The target is a PqqD family protein from Lachnospiraceae, or possibly one domain of it.

Target sequence: METCRRVKIAVRRHVMYKRRERPYQKIKNDTRTLVLAGDQKSIIILNETAFVIWETCDGLNLRELVKKILELYKLPEEEYQATIENDCQNILTYLAENGLIKEYH

Starting nanobody, numbered sequentially along the chain: QVQLVESGGGLVQPGGSLRLSCAASRSIFLFSDMGWYRQAPGKERESVASHYSLTRTDYADSVKGRFTISRDNAKNTVYLQMNSLKPEDTAVYYCTTTDFNEEDISWGQGTQVTVSS

Predicted starting complex, target first:
């Protein structure tokens, strides 16, 4: 149990993200984005922040992405790093499930 | 999902101020969109203020310059500062959170604001 959890954490630290091009359209005064998922059938909706993560994550690992998001939003690292990391991971998982990104090493 | 509880409403004279608070039952997902809506008796619920990302805000024309939405993630709390209140601002005020993929929306139970001389 502990060994399996530690291996999963180690793999995530070295995981890189590759942005996949998908047709999209910004709506509602650019506060929302409709995206055609990787299955080329499903339409998903991303809020403004999720779209920024999709645009920003290409060629980065999670730690690098978190640093860029902290800088972009001018957030103090000490206060927000862990929360941003958790939230970024949740969004990246969703993007991968819908074929908007791929994970690689 | 997240339970939201509004507070800070009350009776105030025109021109007065109130600060509404919305306490979340647990950590709000930082990249969720936040909002305040209001509903006057006999009317449909309307958007008052929105916080779409960590920095972008939007307001109904009727409250621009008078109301300010903000959030304190350390306290799991969202605020609505209401200044220069008018009788037309009388309503039940609700806070909301919307997940980044818009699959989950949480609503509070509301807090009454009454502006009357």
């Amino acid at each position: 149990m502990e060994t399996c959890r530690r291996v999963k954490i180690a793999v995530r630290r070295h995981v890189m993200y590759k942005r996949r091009e998908r047709p999209y359209q910004k709506i509602k005064n650019d506060t929302r984005t409709l995206v055609l998922a990787g299955d080329q059938k499903s339409i998903i909706i991303l809020n403004e922040t999720a779209f920024v993560i999709w645009e920003t994550c290409d060629g980065l690992n999670l730690r690098e992405l978190v640093k860029k998001i902290l800088e972009l939003y001018k957030l103090p690292e000490e206060e927000y790093q862990a929360t941003i990391e958790n939230d970024c991971q949740n969004i990246l998982t969703y993007l991968a499930e819908n074929g908007l990104i791929k994970e690689y090493h | 999902q997240v339970q939201l509880v509004e507070s800070g409403g009350g009776l105030v004279q025109p021109g007065g101020s109130l600060r509404l608070s919305c306490a979340a039952s647990r950590s709000i997902f930082l990249f969720s969109d936040m909002g305040w809506y209001r509903q006057a008796p006999g009317k449909e619920r309307e958007s008052v203020a929105s916080h779409y990302s960590l920095t972008r805000t939007d307001y109904a024309d009727s409250v621009k310059g008078r109301f300010t939405i903000s959030r304190d993630n350390a306290k799991n709390t969202v605020y609505l500062q209401m200044n220069s209140l008018k009788p037309e601002d009388t309503a039940v005020y609700y806070c909301t959170t919307t997940d980044f993929n818009e699959e989950d929306i949480s609503w509070g139970q509301g807090t009454q604001v009454t502006v009357s001389s």

Every structure and binding outcome described here is a computational prediction, not a measurement.

## Candidate 1: I28S, T98R

With I28S in CDR1 and T98R in CDR3, the nanobody scores above the starting design. Neither original residue has a steady contact. The small, polar S28 now hydrogen-bonds to target D87, while R98 lies against target R32 despite their shared positive charge, and binder D33 loses its salt bridge to that arginine. The new hydrogen bond may help, though its effect is not isolated. This design becomes the current lead.

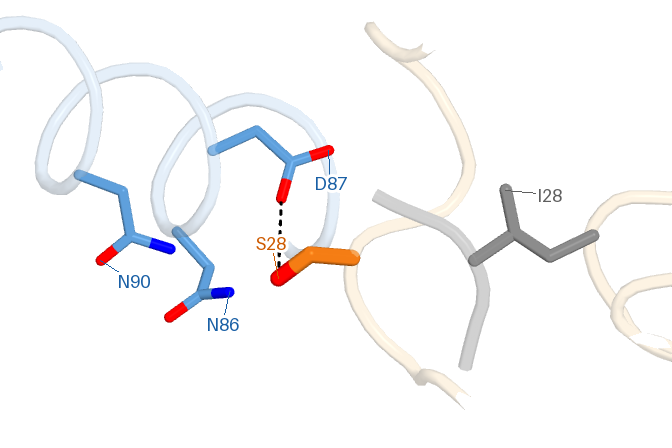
I28S near target D87 and N90, with the old binder overlaid on the new pose (old side chain gray, new orange, target residues blue). Dashes in these pictures mark polar contacts in a single prediction; the text goes by what most predictions agree on, which may be fewer bonds.

## Candidate 2: L30Y, R98P, E102S

Combining L30Y, R98P and E102S is predicted to diminish binding. Y30 keeps leucine's contacts with target Y80, T83 and I84 and adds a backbone hydrogen bond to D87. S102 also gains a backbone hydrogen bond, to target R32, but P98 no longer reaches that residue. The lost contact, or proline's constraint on CDR3, may outweigh the additions.

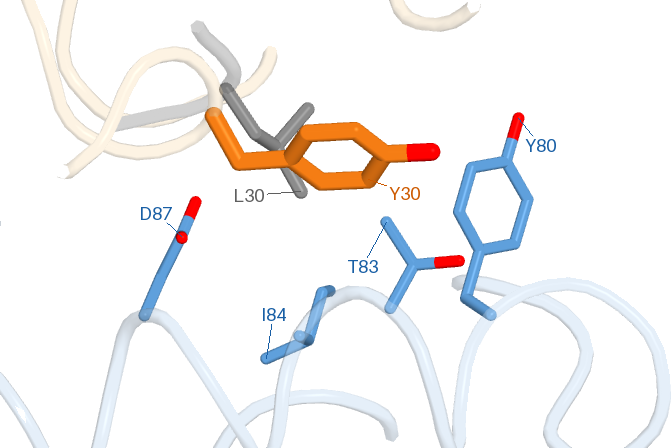
L30Y beside target Y80, T83, I84 and D87.

## Candidate 3: D33H, R56K, F100Y

D33H, R56K and F100Y together score far below the current lead, and no reliable binding mode emerges. In the lead, D33 only grazes the target, R56 forms a salt bridge with target E48, and F100 rests against target A50, I91 and Y94. Without a dependable structure, the loss cannot be traced to any one mutation.

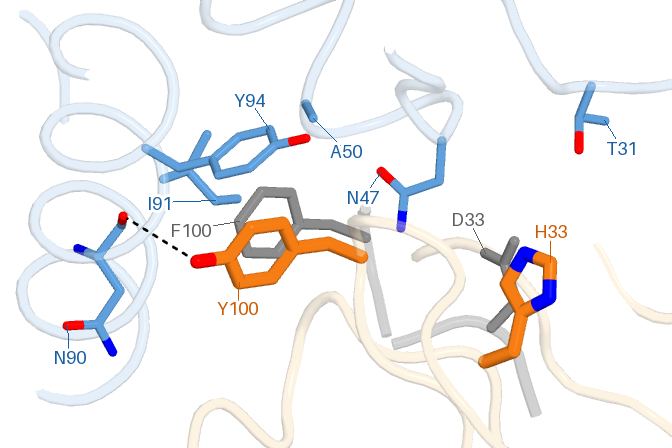
F100Y and D33H with target T31, N47, A50, I91 and Y94.

## Candidate 4: Y52D, L54I

Under the CDR2 mutations Y52D and L54I, predicted binding is reduced. D52 still meets target T31, but I54 leaves leucine's hydrophobic partners, target Y73 and L75, for E48. Binder L30 and F31 also lose some helix contacts. Isoleucine branches close to the backbone, which may seat this loop differently.

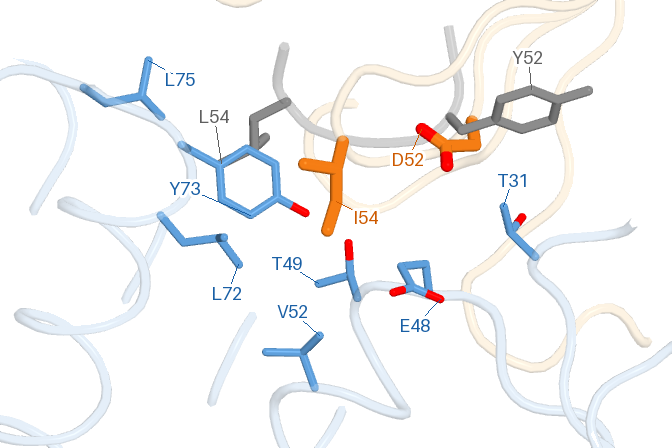
L54I and Y52D near target T31, E48, Y73 and L75.

## Candidate 5: Y52I, R98H, E102R

The set Y52I, R98H and E102R is predicted to diminish binding sharply, leaving the placement of the nanobody uncertain. It removes the ring that touches target T31, shortens the side chain lying against target R32, and puts a positive charge near that arginine. Repulsion is plausible, but there are no trustworthy contacts to confirm it.

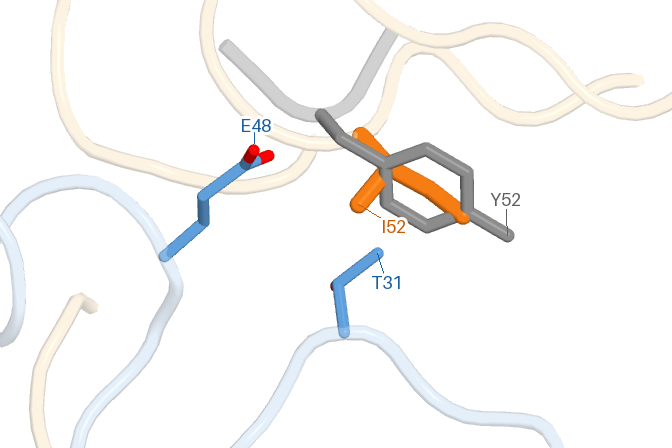
Y52I with target T31 and E48.

## Candidate 6: F31Y, S53A, F100I

A design carrying F31Y, S53A and F100I scores far below the current lead and has no dependable pose. The lead's F31 sits among target T49, I53, I84, D87, C88 and I91, and its F100 also touches I91, whereas S53 makes only light contact. Adding a hydroxyl to one ring while removing the other probably disturbs the hydrophobic center of the interface.

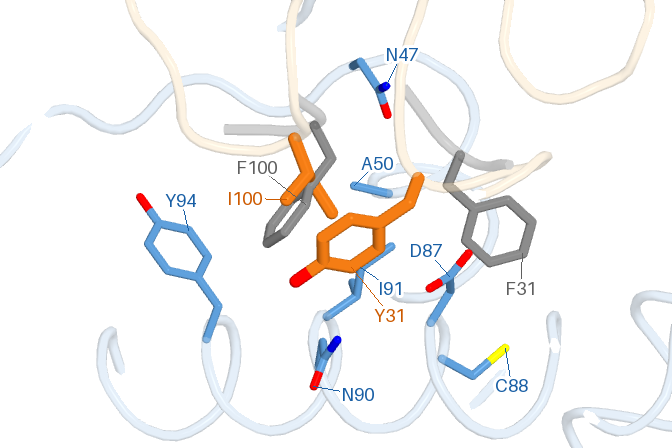
F31Y and F100I, laid onto the earlier design's pose, near target N47, D87, I91 and Y94.

## Candidate 7: D58K, D99G

With D58K in CDR2 and D99G in CDR3, predicted binding is improved. Position 58 has no steady contact before or after, and G99 merely brushes target N47. The gains appear elsewhere: the backbone of binder L30 hydrogen-bonds to target D87, and binder S53 to target E48. Shedding negative charge or freeing the CDR3 backbone could let the loops settle better. Both mutations join the current lead.

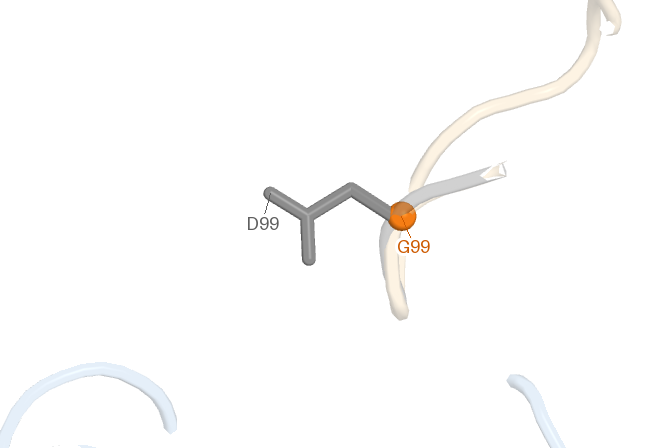
D99G, with no target residue close enough to be drawn.

## Candidate 8: M34V, R56K, E103R

Adding M34V, R56K and E103R is predicted to boost binding. CDR1 position 34 stays off the target, and K56 preserves the salt bridge to target E48, so R56K is unlikely to explain candidate 3 by itself. R103 keeps glutamate's backbone hydrogen bond to target R32 and trades contact with I45 for a hydrogen bond to the backbone of I43. Arginine's long, hydrogen-donating side chain suits that strand, although the credit cannot be divided. All three mutations carry forward in the current lead.

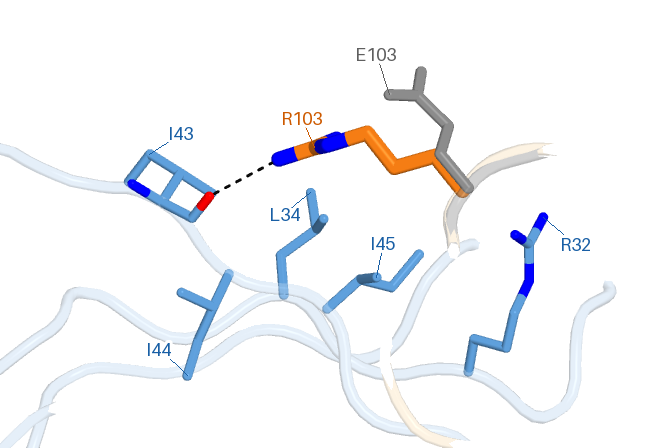
E103R alongside target R32, I43 and I45.

## Candidate 9: F31W, L54F

F31W paired with L54F scores below the current lead. W31 retains phenylalanine's partners, and F54 extends beyond target Y73 and L75 to T49, I69 and I84. However, binder S28 loses its hydrogen bond to target N90, and binder L30 its backbone bond to target D87. The bulkier rings may gain contact at the cost of displacing CDR1.

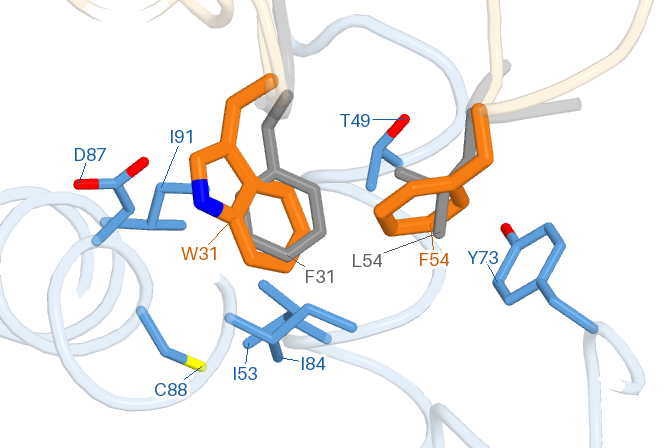
F31W and L54F among target T49, I53, Y73, I84 and I91.

## Candidate 10: S53D, R98Y

After S53D and R98Y, predicted binding is greatly reduced. Y98 still lies against target R32. D53 makes new hydrogen bonds to target T49 and Y73, but puts a negative charge beside E48, where serine had a hydrogen bond. That repulsion is a likely cost, and binder L54 also slips off target L75.

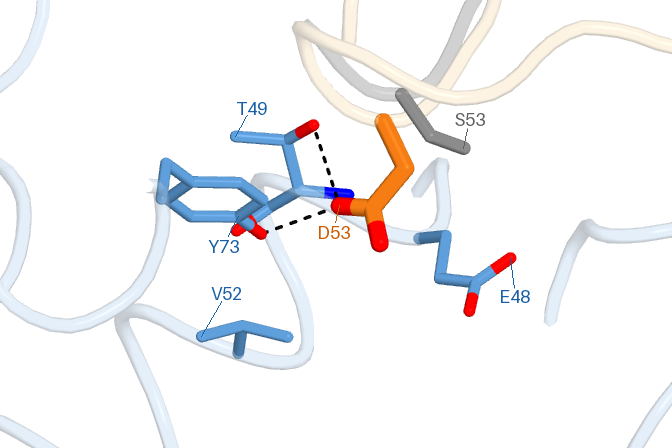
S53D near target E48, T49 and Y73.

## Candidate 11: S28P, S53N, N101Q

S28P, S53N and N101Q are together predicted to diminish binding. Q101 touches target Y94 as asparagine does, and N53 keeps the hydrogen bond to target E48 while adding bonds to T49 and Y73. P28, lacking a hydroxyl, loses the bond to target N90, and binder L54 again leaves target L75. A richer polar network at position 53 apparently does not compensate.

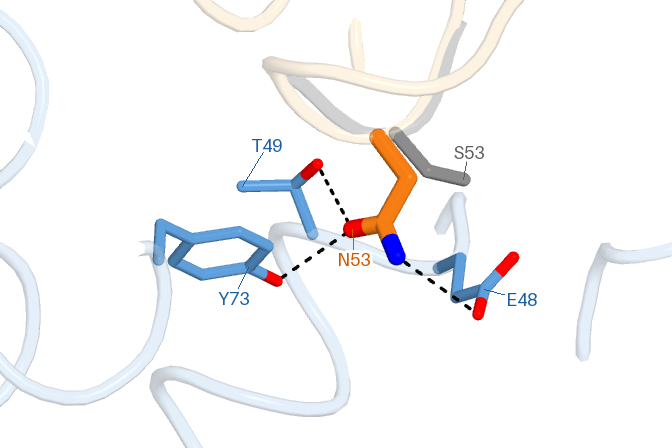
S53N with target E48, T49 and Y73.

## Candidate 12: F31Y, S53A

The pair F31Y and S53A scores far below the current lead. The pose shifts, and Y31 loses target I53, I84 and C88, suggesting that its hydroxyl fits poorly in this largely nonpolar pocket. A53 cannot make serine's hydrogen bond to target E48. Unlike candidate 6, this design retains F100, so these two mutations suffice for a large predicted loss.

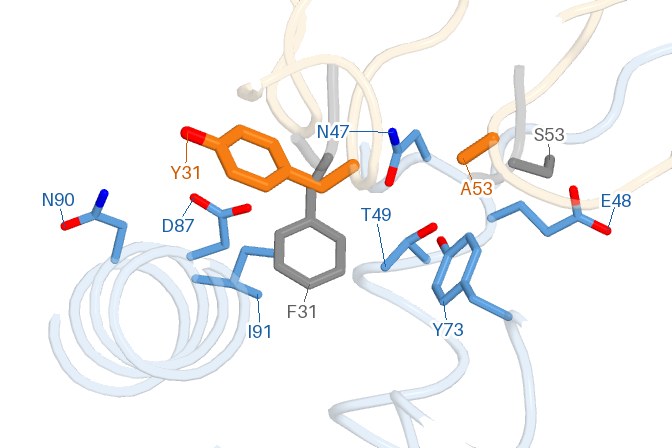
F31Y and S53A near target E48, T49, D87 and I91.

## Candidate 13: S28R, E102H

With S28R and E102H, predicted binding is strongly reduced. H102 sits more firmly against target R32 and I45 than glutamate does. R28 forms no salt bridge with target D87 and gives up serine's hydrogen bond to N90, while binder L30 loses its hold on D87. Arginine may be too long for this close approach to the helix.

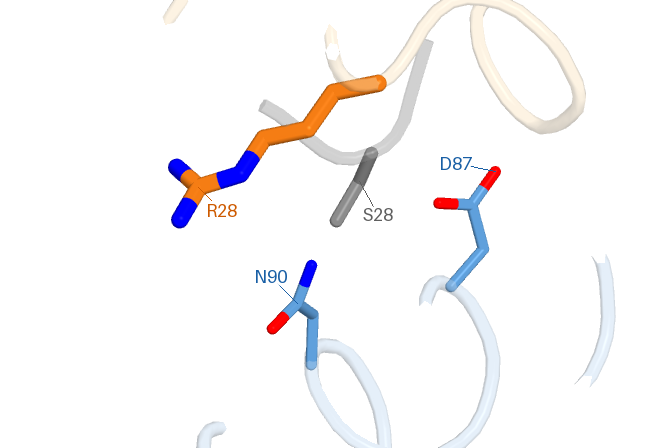
R28, from the S28R mutation, beside target D87 and N90.

## Candidate 14: L30M, F31W, K56P

Introducing L30M, F31W and K56P is predicted to diminish binding substantially. M30 keeps target Y80 and I84 but loses D87. W31 hydrogen-bonds to D87, yet trades target I53 and C88 for I69 and Y73. P56 abolishes the salt bridge to target E48, and binder S53 loses its hydrogen bond there too. CDR1 and CDR2 both change their grip, so either could be responsible.

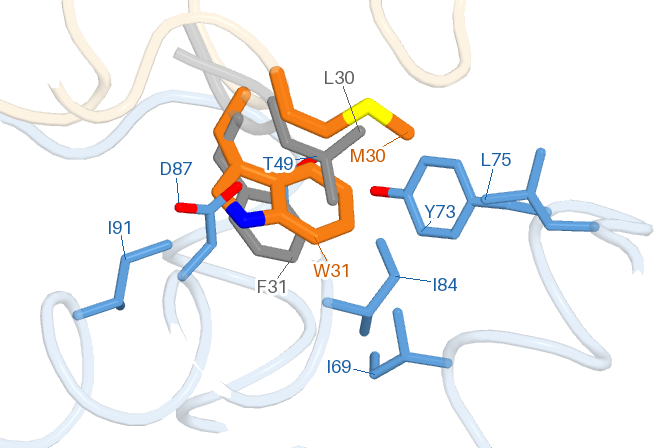
F31W and L30M among target I69, Y73, I84, D87 and I91.

## Candidate 15: D33N, F100L

D33N with F100L scores far below the current lead, and the model cannot place the binder reliably. D33 only skims target N47, whereas F100 covers target A50, I91 and Y94 and bonds to N47 backbone to backbone. As with isoleucine in candidate 6, losing the flat ring is a plausible cause, though D33 could matter for loop shape.

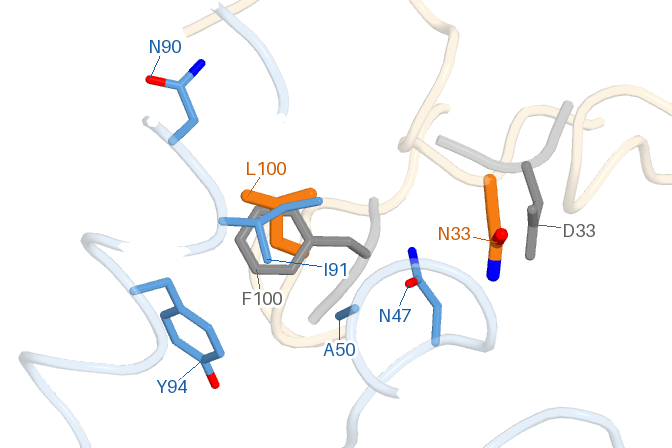
F100L and D33N near target N47, A50, I91 and Y94.

## Candidate 16: G99E, F100Y

For G99E and F100Y, predicted binding is reduced. Y100 preserves phenylalanine's contacts, and E99, like glycine, hardly meets target N47. Binder L30 exchanges side-chain contact with target D87 for T83, but the contacts offer little explanation. Restoring an acid at position 99 or adding the hydroxyl could each carry a cost.

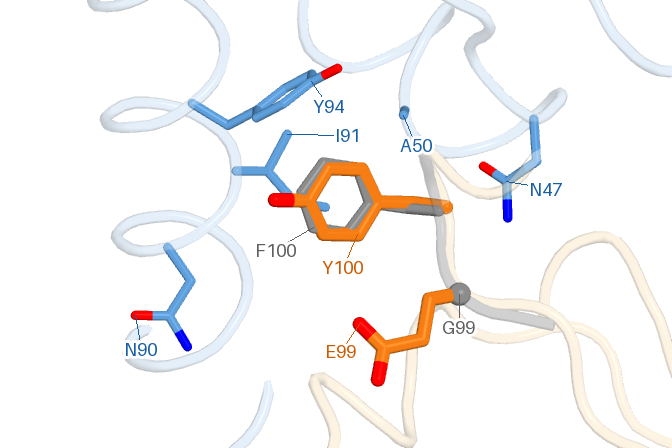
F100Y and G99E with target N47, A50, I91 and Y94.

## Candidate 17: S28F, T55M

The design with S28F and T55M scores below the current lead. F28 has no stable contact, forfeiting serine's interactions with target D87 and N90. In CDR2, T55 rests against target Y73 and L75, but M55 only grazes Y73, and binder L54 loses L75 as well. Both sites seem to suit the more compact residue.

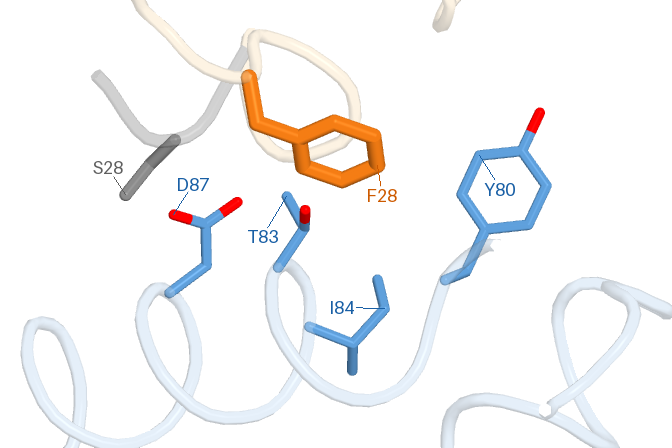
S28F near target T83 and D87, with the old binder overlaid on the new pose.

## Candidate 18: S53I, L54I

Making both S53I and L54I is predicted to diminish binding greatly. The binder's I53 touches target Y73 but cannot replace serine's hydrogen bond to E48. Its I54 moves toward target E48 and V52 and away from L75, echoing candidate 4. Contacts of binder S28 and L30 change too, suggesting that the adjacent branched side chains unsettle more than CDR2.

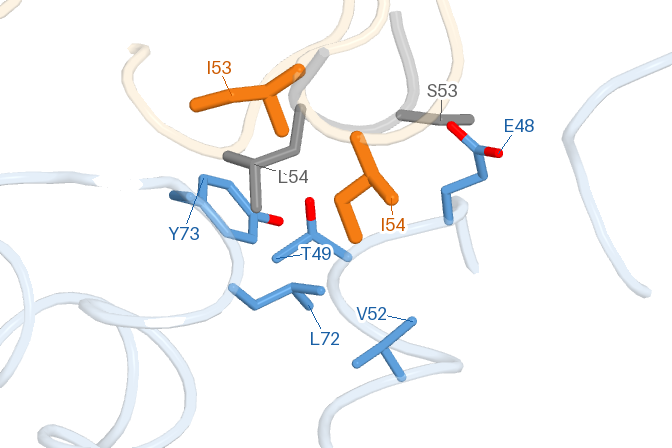
L54I and S53I near target E48, V52 and Y73, with the old binder overlaid on the new pose.

## Candidate 19: S27D, G99S

S27D plus G99S scores far below the current lead. In CDR1, S27 only brushes target N90, while D27 gains a salt bridge to target R5. Binder S28 switches its hydrogen bond from target N90 to D87, and binder R98 loses target R32. S99, like glycine, scarcely touches the target, so the size of the drop is poorly explained, though loop geometry may contribute.

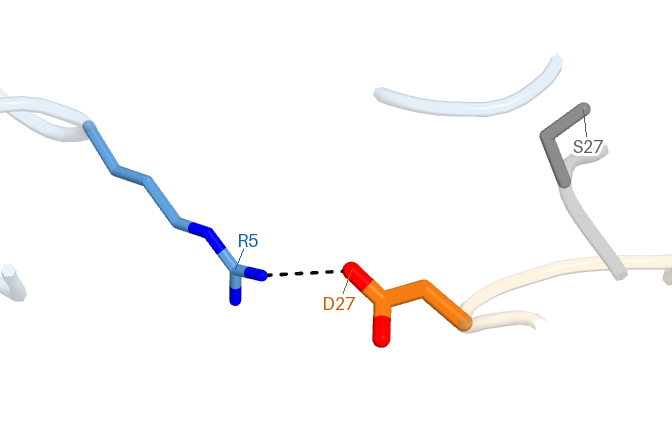
S27D with target R5, with the old binder overlaid on the new pose.

## The final design

Candidate 8 is the best overall and scores far above the starting nanobody, with a confidently predicted interface. It carries I28S, M34V, R56K, D58K, T98R, D99G and E103R.

Final sequence: QVQLVESGGGLVQPGGSLRLSCAASRSSFLFSDVGWYRQAPGKERESVASHYSLTKTKYADSVKGRFTISRDNAKNTVYLQMNSLKPEDTAVYYCTTRGFNERDISWGQGTQVTVSS

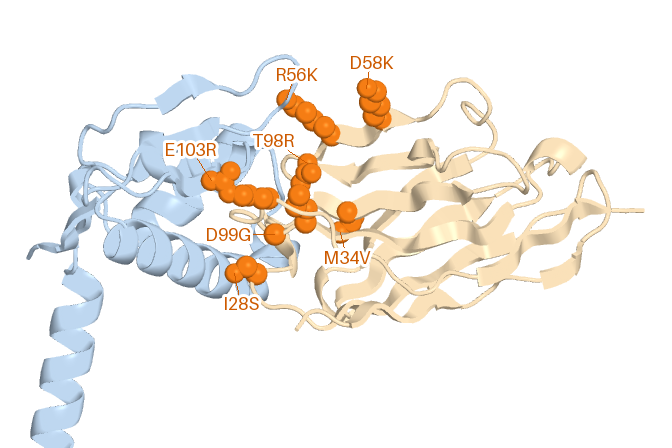
The final complex, with the target pale blue, the binder pale orange and the side chains that differ from the start as orange spheres.

## What this target wants from a binder

The predictions favor phenylalanine at binder positions 31 and 100. F31 fills the pocket around target I53, I84, C88 and I91, F100 covers A50, I91 and Y94, and both bond to target N47 through their backbones. Every candidate replacing either ring scores lower, although always with other mutations present.

Around this core, the favored residues are compact. Serine at 28 and leucine at 30 hold the target helix bearing D87 and N90. Leucine at 54 and threonine at 55 cover target Y73 and L75. Target E48 is best met by a small hydrogen-bond donor at 53 and a positive charge at 56. In CDR3, the best design has glycine at 99 and arginines at 98 and 103, which reach target R32 and, for R103, the backbone of I43.

The predictions argue against an acid at 53, bulk at 28, isoleucine at 54 and larger rings at 31. Extra contacts are a poor guide here, since several candidates gain them while loosening the hold on target D87, N90, E48 or L75, and score lower.